# Fitting a nanobody to an HPr protein

How does a binder hold a surface that mixes charged side chains, greasy patches and exposed backbone? Polar groups that give up water need new partners, while nonpolar groups need a close fit. That is the problem posed by this HPr family phosphocarrier protein from Acetobacteraceae. Every structure and binding verdict here comes from computation, not experiment.

Target: MSQDLFVRELRIVNRLGLHARAAAKLVTTAEGYEAETTVERAGNVVSALSIMGLMMLGAGEGETILVRSHGQQAREALEAVVALISDGFGERD

Starting nanobody: QVQLQESGGGLVQPGGSLRLSCAASGDVVRIYESGWYRQAPGHQRELVAVKSPSGSTTYTESVKGRFTISRDNARKMVYLQMNSLKPEDTAVYYCNAAIRRSGSPPEIFRTYWGQGTQVTVSS

Computed backbone of the complex, before any changes:
Amino acid sequence: MSQDLFVRELRIVNRLGLHARAAAKLVTTAEGYEAETTVERAGNVVSALSIMGLMMLGAGEGETILVRSHGQQAREALEAVVALISDGFGERD
Amino acid sequence: QVQLQESGGGLVQPGGSLRLSCAASGDVVRIYESGWYRQAPGHQRELVAVKSPSGSTTYTESVKGRFTISRDNARKMVYLQMNSLKPEDTAVYYCNAAIRRSGSPPEIFRTYWGQGTQVTVSS
């Protein structure tokens, strides 16, 4: 069954960026949906289910990333990931 | 090094068919996510079809039911079968793929684009 692809460009807003704890939250959020979510920075694409990949991306405060979700729950997955990132991964800065 | 090379474009009458091919050459360990985009003169490049790592497909509404994306991982090929072509399908078609190279961490895929192939649909 064909699924829609949803894409959002986002800016990292928390001081520590996409570090280990933030990456773990992103993985937990993304894995709750029937969708394949990826994160891209500077031409590098990683799975949103890979803590190592997310950390290797090196996305720091103020940097732009592209998030894509594909699959049956792609819209819901993208919205949840966007909310997490926009909330700075829940980190007080 | 990785290169994407499209082929199969050309001139076709309305209602006709074409099959576009995209060959990934060089240091290609895996094609992770792949797709086709098109750009008509005076327009922005738009998505046509995407195939996810698991094989799920997404098509822009104007081509649903007429176009089919497929991938041959062993041959490192991505295809777009275009049926029932219309004049509004006239554009340069670009292959796009996220690809893992040897020596890269298994989590990292680089995005590549082909140079494009012209498809013209006219009587």

Numbering is sequential along each chain. The nanobody's CDR1 and CDR2 face the target's strand residues E36, T38, R68 and H70, while CDR3 runs along G43 to V45 and reaches helical M52, G53 and M56. Swaps are always in the binder, and the residues they touch are the target's. The starting design is the first running best.

## Trial 1

Problem: What does Y59F/F109N do? Y59 in CDR2 has no steady contact; F109 in CDR3 pairs backbones with V45.

Solution: It comes out far ahead in the prediction and becomes the running best. N109 keeps the pairing, packs on V45 and adds a hydrogen bond to its backbone, while F59 makes no steady contact. Binder E33 replaces T58 in bonding to H70. The amide may help, but neither swap is isolated.

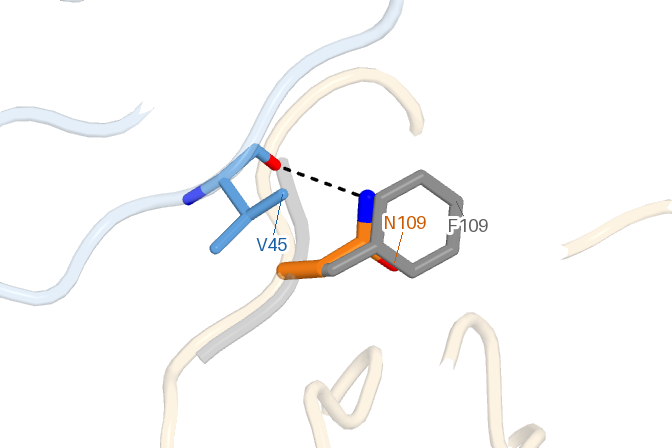
F109N beside target V45, with the old side chain gray, the new one orange and target residues blue. Each close-up shows one of several predicted models, with close polar atoms joined by dashes; the discussion ignores those that don't recur across predictions.

## Trial 2

Problem: How does S52T/E107V fare? S52 in CDR2 hydrogen-bonds to E36 and touches H70; E107 in CDR3 lies against M52 and G53.

Solution: Predicted binding is much weaker, with no reliable pose. Threonine keeps the hydroxyl, but its methyl may crowd the site, and valine may lack glutamate's reach.

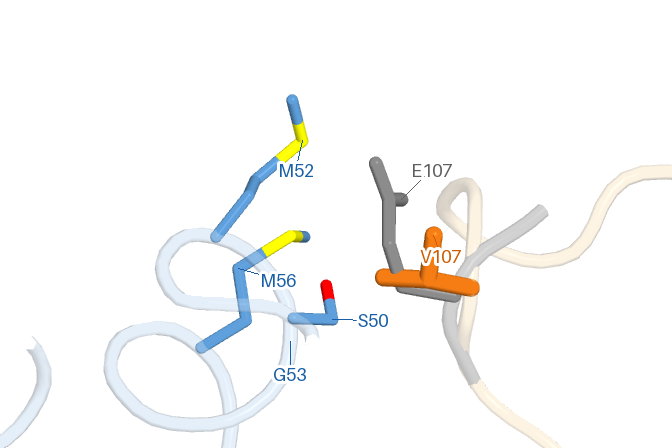
E107V with target S50, M52, G53 and M56.

## Trial 3

Problem: What about V50I/P53M/E107I? In CDR2, V50 touches L5 and H70, and P53 grazes E36 and T38. E107 meets the helix.

Solution: The variant falls far behind in the prediction and cannot be placed confidently. The helix's methionines look inviting for isoleucine, but its shape, or added bulk in CDR2, may not fit.

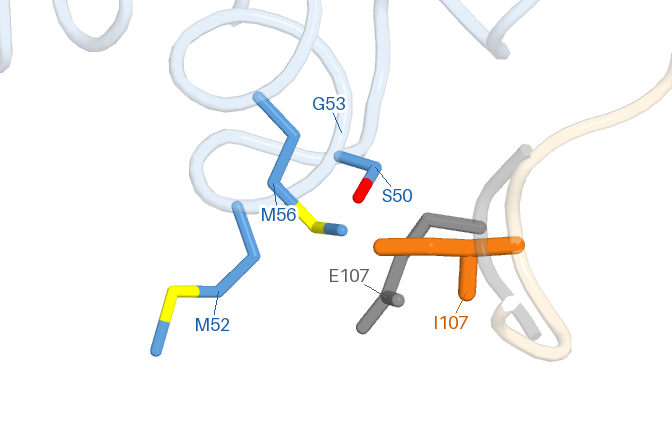
E107I with target S50, M52, G53 and M56.

## Trial 4

Problem: What follows from P53A/N109F? P53 brushes E36 and T38; N109 bonds to and rests on V45.

Solution: It is predicted to bind much more weakly. A53 grazes E36, and F109 keeps only the backbone pairing. Binder Y32 loses V45, and E33 loses its bond to H70. These losses probably matter in this setting.

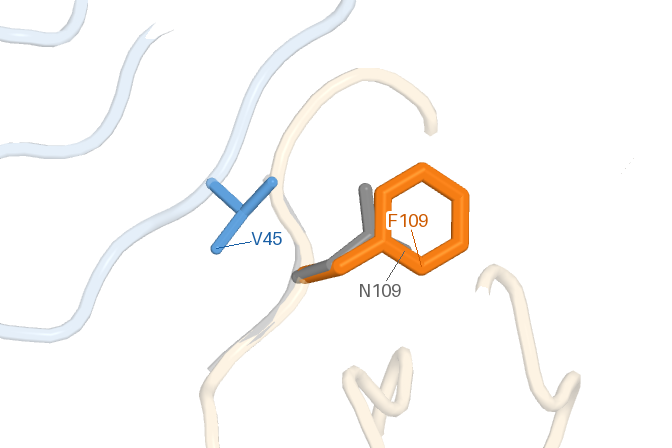
N109F beside target V45.

## Trial 5

Problem: How does S52N/A98G compare? S52 bonds to E36, and A98 in CDR3 rests against V45.

Solution: The prediction puts it far behind, without a settled pose. Asparagine may misplace the hydrogen-bond donor, while glycine removes a methyl that covers V45.

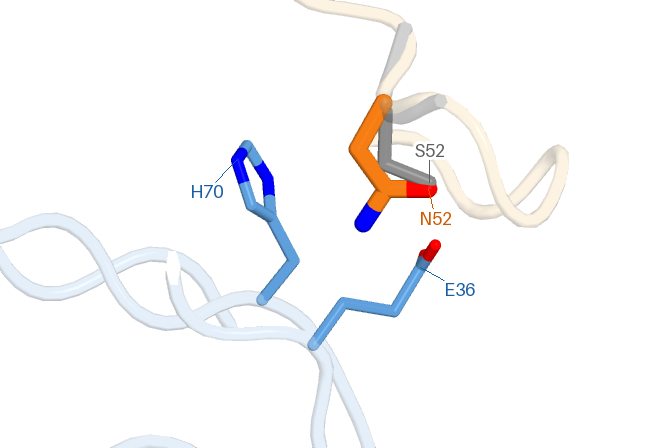
S52N near target E36 and H70, overlaid on the earlier design's pose.

## Trial 6

Problem: What does E33I/N109E bring? E33 in CDR1 forms a salt bridge with R68 and bonds to H70; N109 engages V45's backbone.

Solution: Binding is predicted to be much weaker, and no dependable pose emerges. Isoleucine cannot make E33's polar bonds, and glutamate may bring an unpartnered charge beside V45.

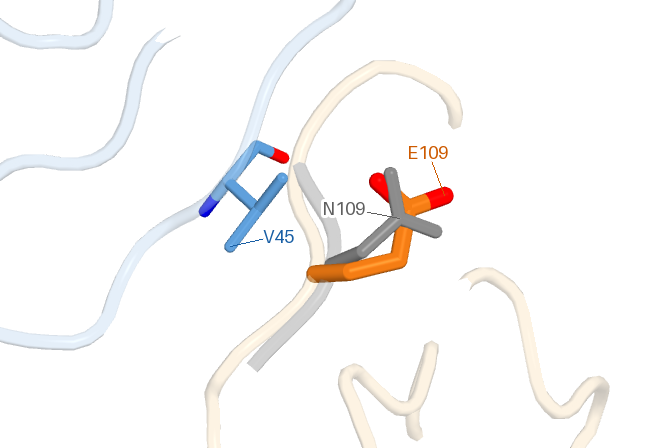
N109E beside target V45.

## Trial 7

Problem: What happens with V50I/A98Y/T111V? V50 touches L5 and H70, A98 touches V45, and T111 in CDR3 holds G43 through backbone pairing, another hydrogen bond and packing.

Solution: This comes out far behind in the prediction, its placement uncertain. Tyrosine may overfill alanine's space, and valine lacks threonine's hydroxyl.

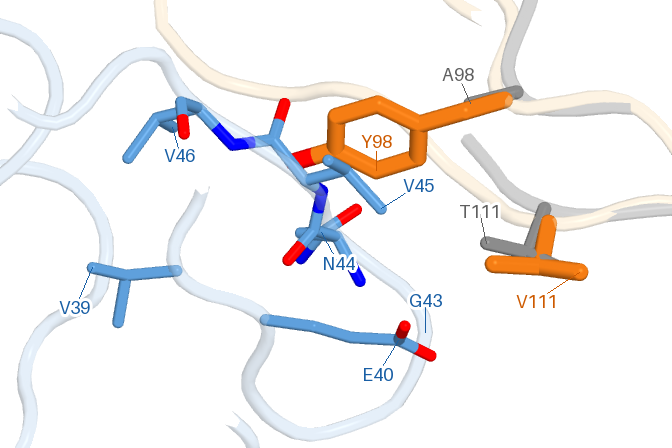
A98Y and T111V near target E40 and G43 to V46, overlaid on the earlier pose.

## Trial 8

Problem: How does R110Y/T111W fare? R110 in CDR3 bonds to N44 and A42's backbone, and both old residues touch G43.

Solution: The pair is predicted to bind much more weakly and finds no convincing pose. Adjacent large rings may disturb the close approach to this target loop.

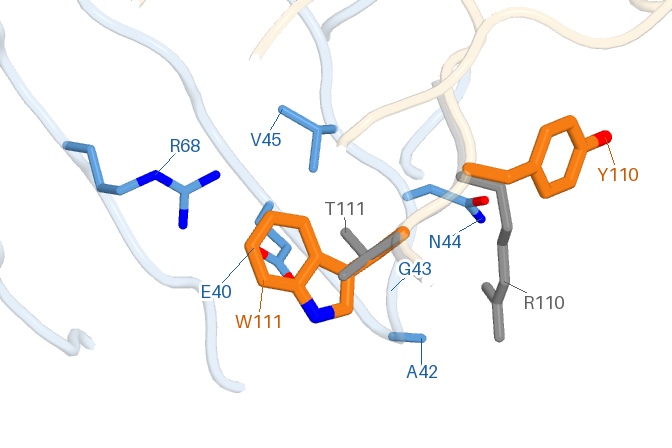
R110Y and T111W near target E40, A42, G43 and N44, overlaid on the earlier pose.

## Trial 9

Problem: What about S56F/R110K? S56 in CDR2 skims E36, while R110 bonds to A42 and N44.

Solution: It lands far behind in the prediction, with no trustworthy pose. Lysine keeps the charge but lacks arginine's spread of donors; alternatively, the new ring may crowd CDR2.

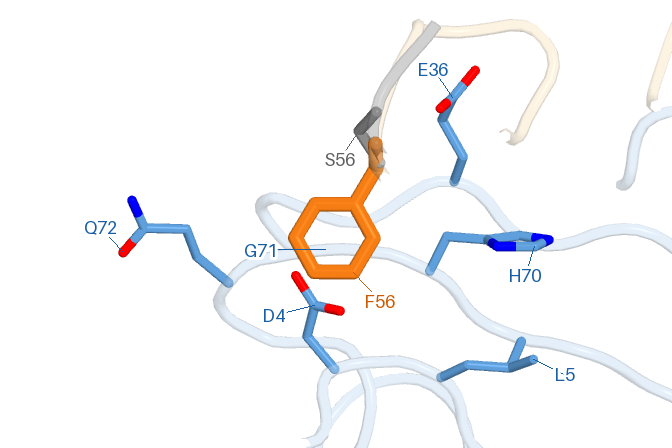
S56F near target L5, E36, H70 and G71, overlaid on the earlier pose.

## Trial 10

Problem: What does E107G/N109Y do? E107 lies on M52 and G53, and N109 on V45.

Solution: Predicted binding weakens sharply, and the pose is unresolved. Glycine leaves no side chain against the helix and may loosen CDR3, though tyrosine could also contribute.

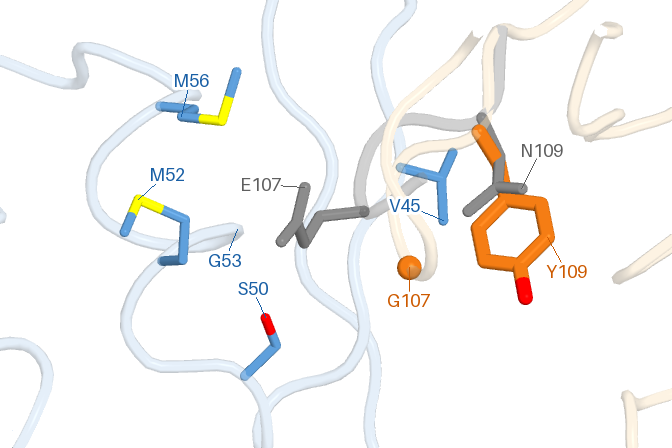
E107G and N109Y with target V45, M52, G53 and M56.

## Trial 11

Problem: How does E107F/T111H compare? E107 contacts M52 and G53; T111 holds G43.

Solution: It comes out behind in the prediction. F107 keeps the helix contacts, perhaps because it has enough reach. H111 still pairs with G43, bonds to E40 and touches V45, but lacks threonine's additional bond to G43. The contacts do not clearly explain the decline.

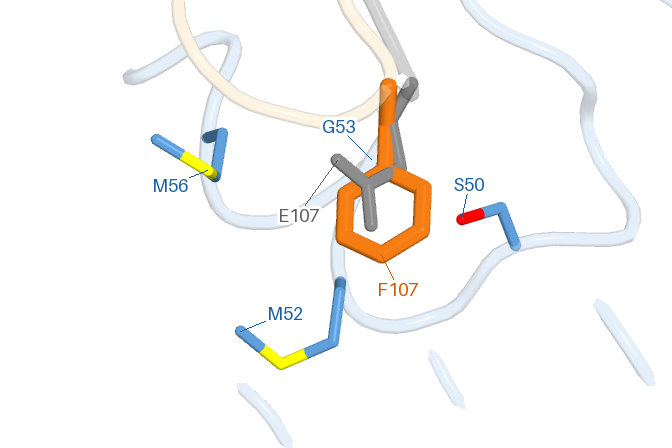
E107F with target S50, M52, G53 and M56.

## Trial 12

Problem: What follows from S52R/N109D/T111V? The old residues hydrogen-bond to E36, V45 and G43, respectively.

Solution: Much weaker binding is predicted, with no reliable placement. Arginine could complement E36 but may be too long, while aspartate and valine give up side-chain donors.

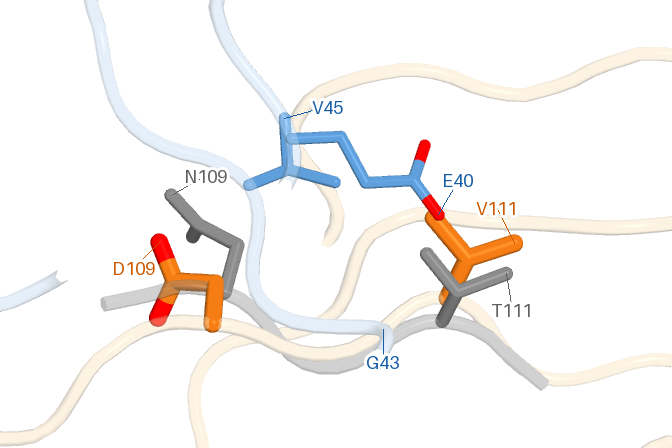
N109D and T111V near target E40, G43 and V45, overlaid on the earlier pose.

## Trial 13

Problem: What about E33I/N109R/T111N? E33 engages R68 and H70, N109 engages V45, and T111 engages G43.

Solution: The variant trails far behind in the prediction and lacks a clear pose. Both CDR3 replacements can donate hydrogen bonds, but perhaps from unsuitable positions; isoleucine may also suit E33's polar surroundings poorly.

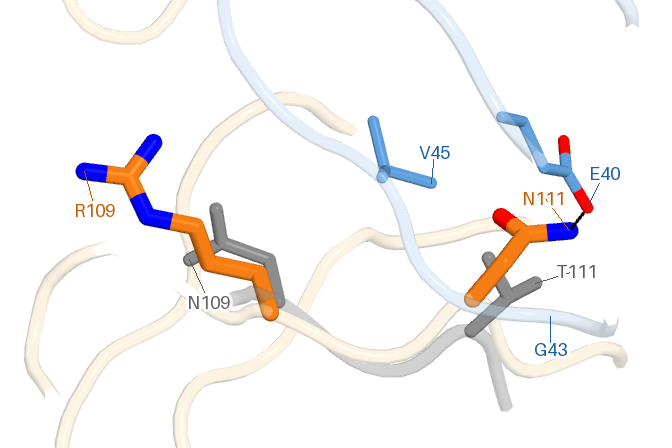
N109R and T111N with target E40, G43 and V45.

## Trial 14

Problem: How does T58Y/N109W fare? T58 in CDR2 touches L5, and N109 bonds to V45.

Solution: It is predicted to bind far more weakly, and its position is uncertain. Either ring may be too large for its site.

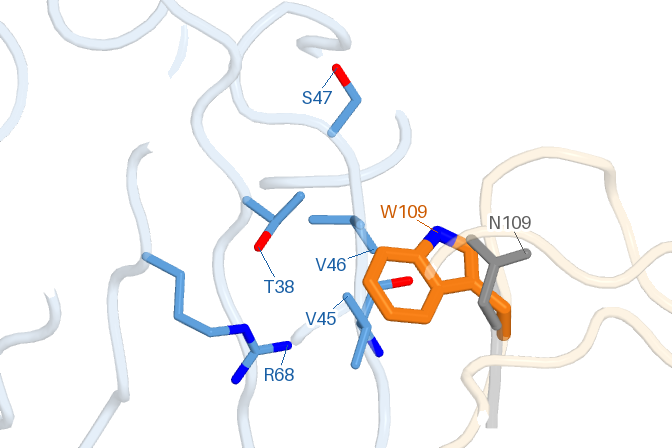
N109W near target T38, V45 and R68, overlaid on the earlier pose.

## Trial 15

Problem: What does V50G/T111S do? V50 sits against L5 and H70, and T111 against G43.

Solution: It is predicted to bind more tightly and becomes the running best. G50 only grazes H70; S111 keeps the pairing and packing with G43. The pose shifts: binder E33 gains a bond to T38, and framework Y37 one to R68, while T58 leaves L5 and N109 stops packing on V45. Less bulk may let the nanobody settle differently.

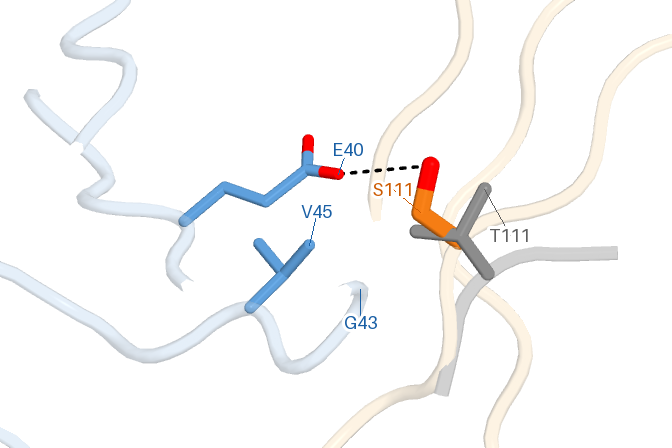
T111S with target E40, G43 and V45.

## Trial 16

Problem: What happens with F59Y/E107A/S111T? F59 brushes F6, E107 now covers M52, G53 and M56, and S111 pairs with G43.

Solution: The prediction leaves it far behind, with no secure pose. Alanine probably cannot span the helix patch, though the two reversions may also matter.

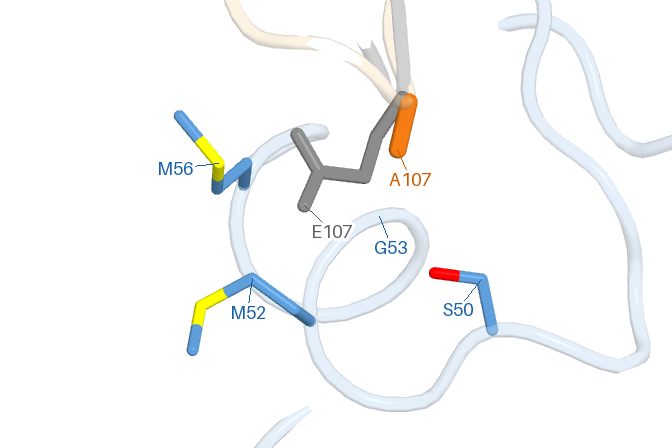
E107A with target S50, M52, G53 and M56.

## Trial 17

Problem: How does P53A/R100E/N109F compare? P53 grazes E36, R100 in CDR3 has no steady contact, and N109 bonds to V45's backbone.

Solution: It comes out ahead in the prediction and becomes the running best. F109 pairs with and packs on V45, A53 grazes E36, and E100 makes no steady contact. Binder L47 gains F6 and T58 bonds to H70, while E33 loses its R68 salt bridge and H70 bond, and S56 leaves H70. P53A/N109F fell behind in trial 4, so the shifted pose, R100E or both probably make the difference.

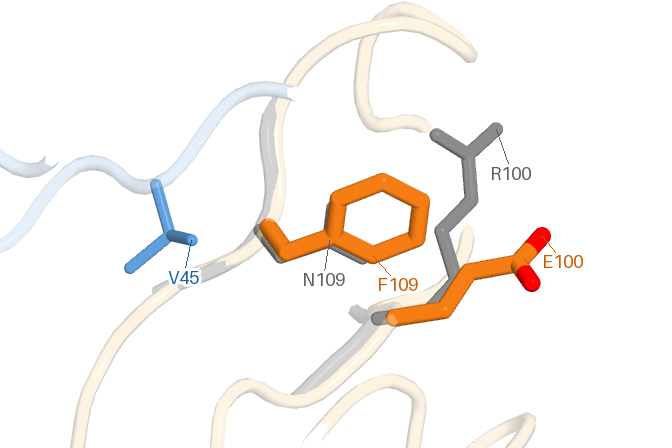
N109F and R100E, with target V45.

## Trial 18

Problem: What about G50A/S52D/G55A, all in CDR2? G50 skims H70, G55 skims E36, and S52 bonds to E36 and touches H70.

Solution: Predicted binding is much weaker, without a credible pose. Aspartate likely repels E36, and the alanines may restrict the backbone.

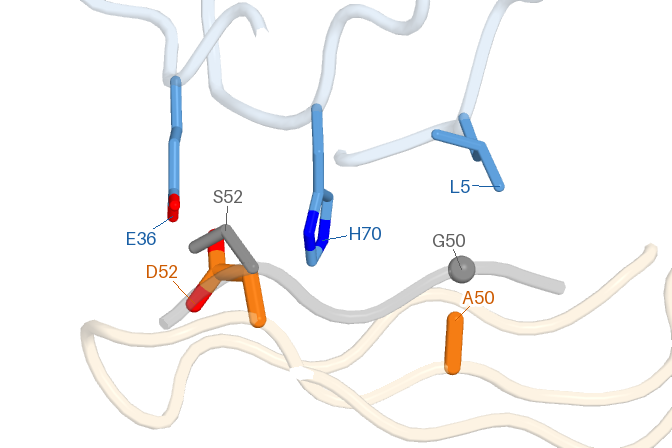
G50A and S52D near target L5, E36 and H70, overlaid on the earlier pose.

## What this target wants

The overall best is the trial 17 design, carrying V50G/P53A/Y59F/R100E/T111S. It has a confidently modelled interface and is predicted to bind much more tightly than the start.

Final nanobody: QVQLQESGGGLVQPGGSLRLSCAASGDVVRIYESGWYRQAPGHQRELVAGKSASGSTTFTESVKGRFTISRDNARKMVYLQMNSLKPEDTAVYYCNAAIERSGSPPEIFRSYWGQGTQVTVSS

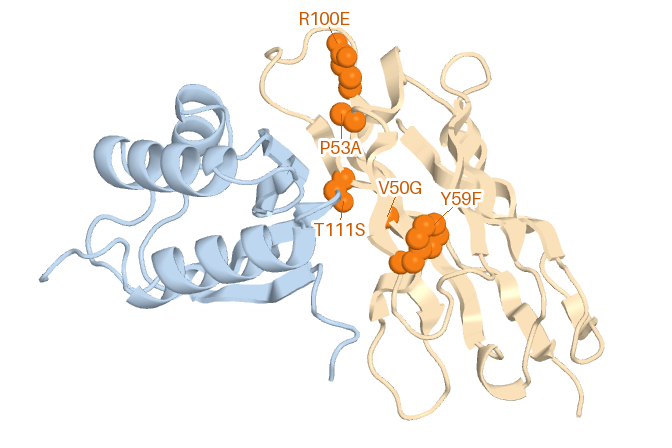
The final complex, with the target pale blue, the binder pale orange and side chains that differ from the start as orange spheres.

Because every trial combines swaps, the preferences are inferences. On the target's strands, the predictions favor small hydroxyls at binder positions 52 and 54 for E36, polar E33 and T58 near T38 and H70, and Y37 and N96 as partners for R68. Binder L47 supplies nonpolar cover for F6 and V7.

In CDR3, they favor backbone pairing from 109 to V45 and from 111 to G43, with small A98 against V45 and R110 bonding to A42 and N44. Position 109 takes asparagine or phenylalanine depending on context, and small serine suits 111 alongside G50. P105, long E107 and I108 cover the helix patch.

The predictions discourage replacing S52, shortening E107, making position 33 nonpolar, putting a charge at 109 or adding bulk at 50, 98 or 111.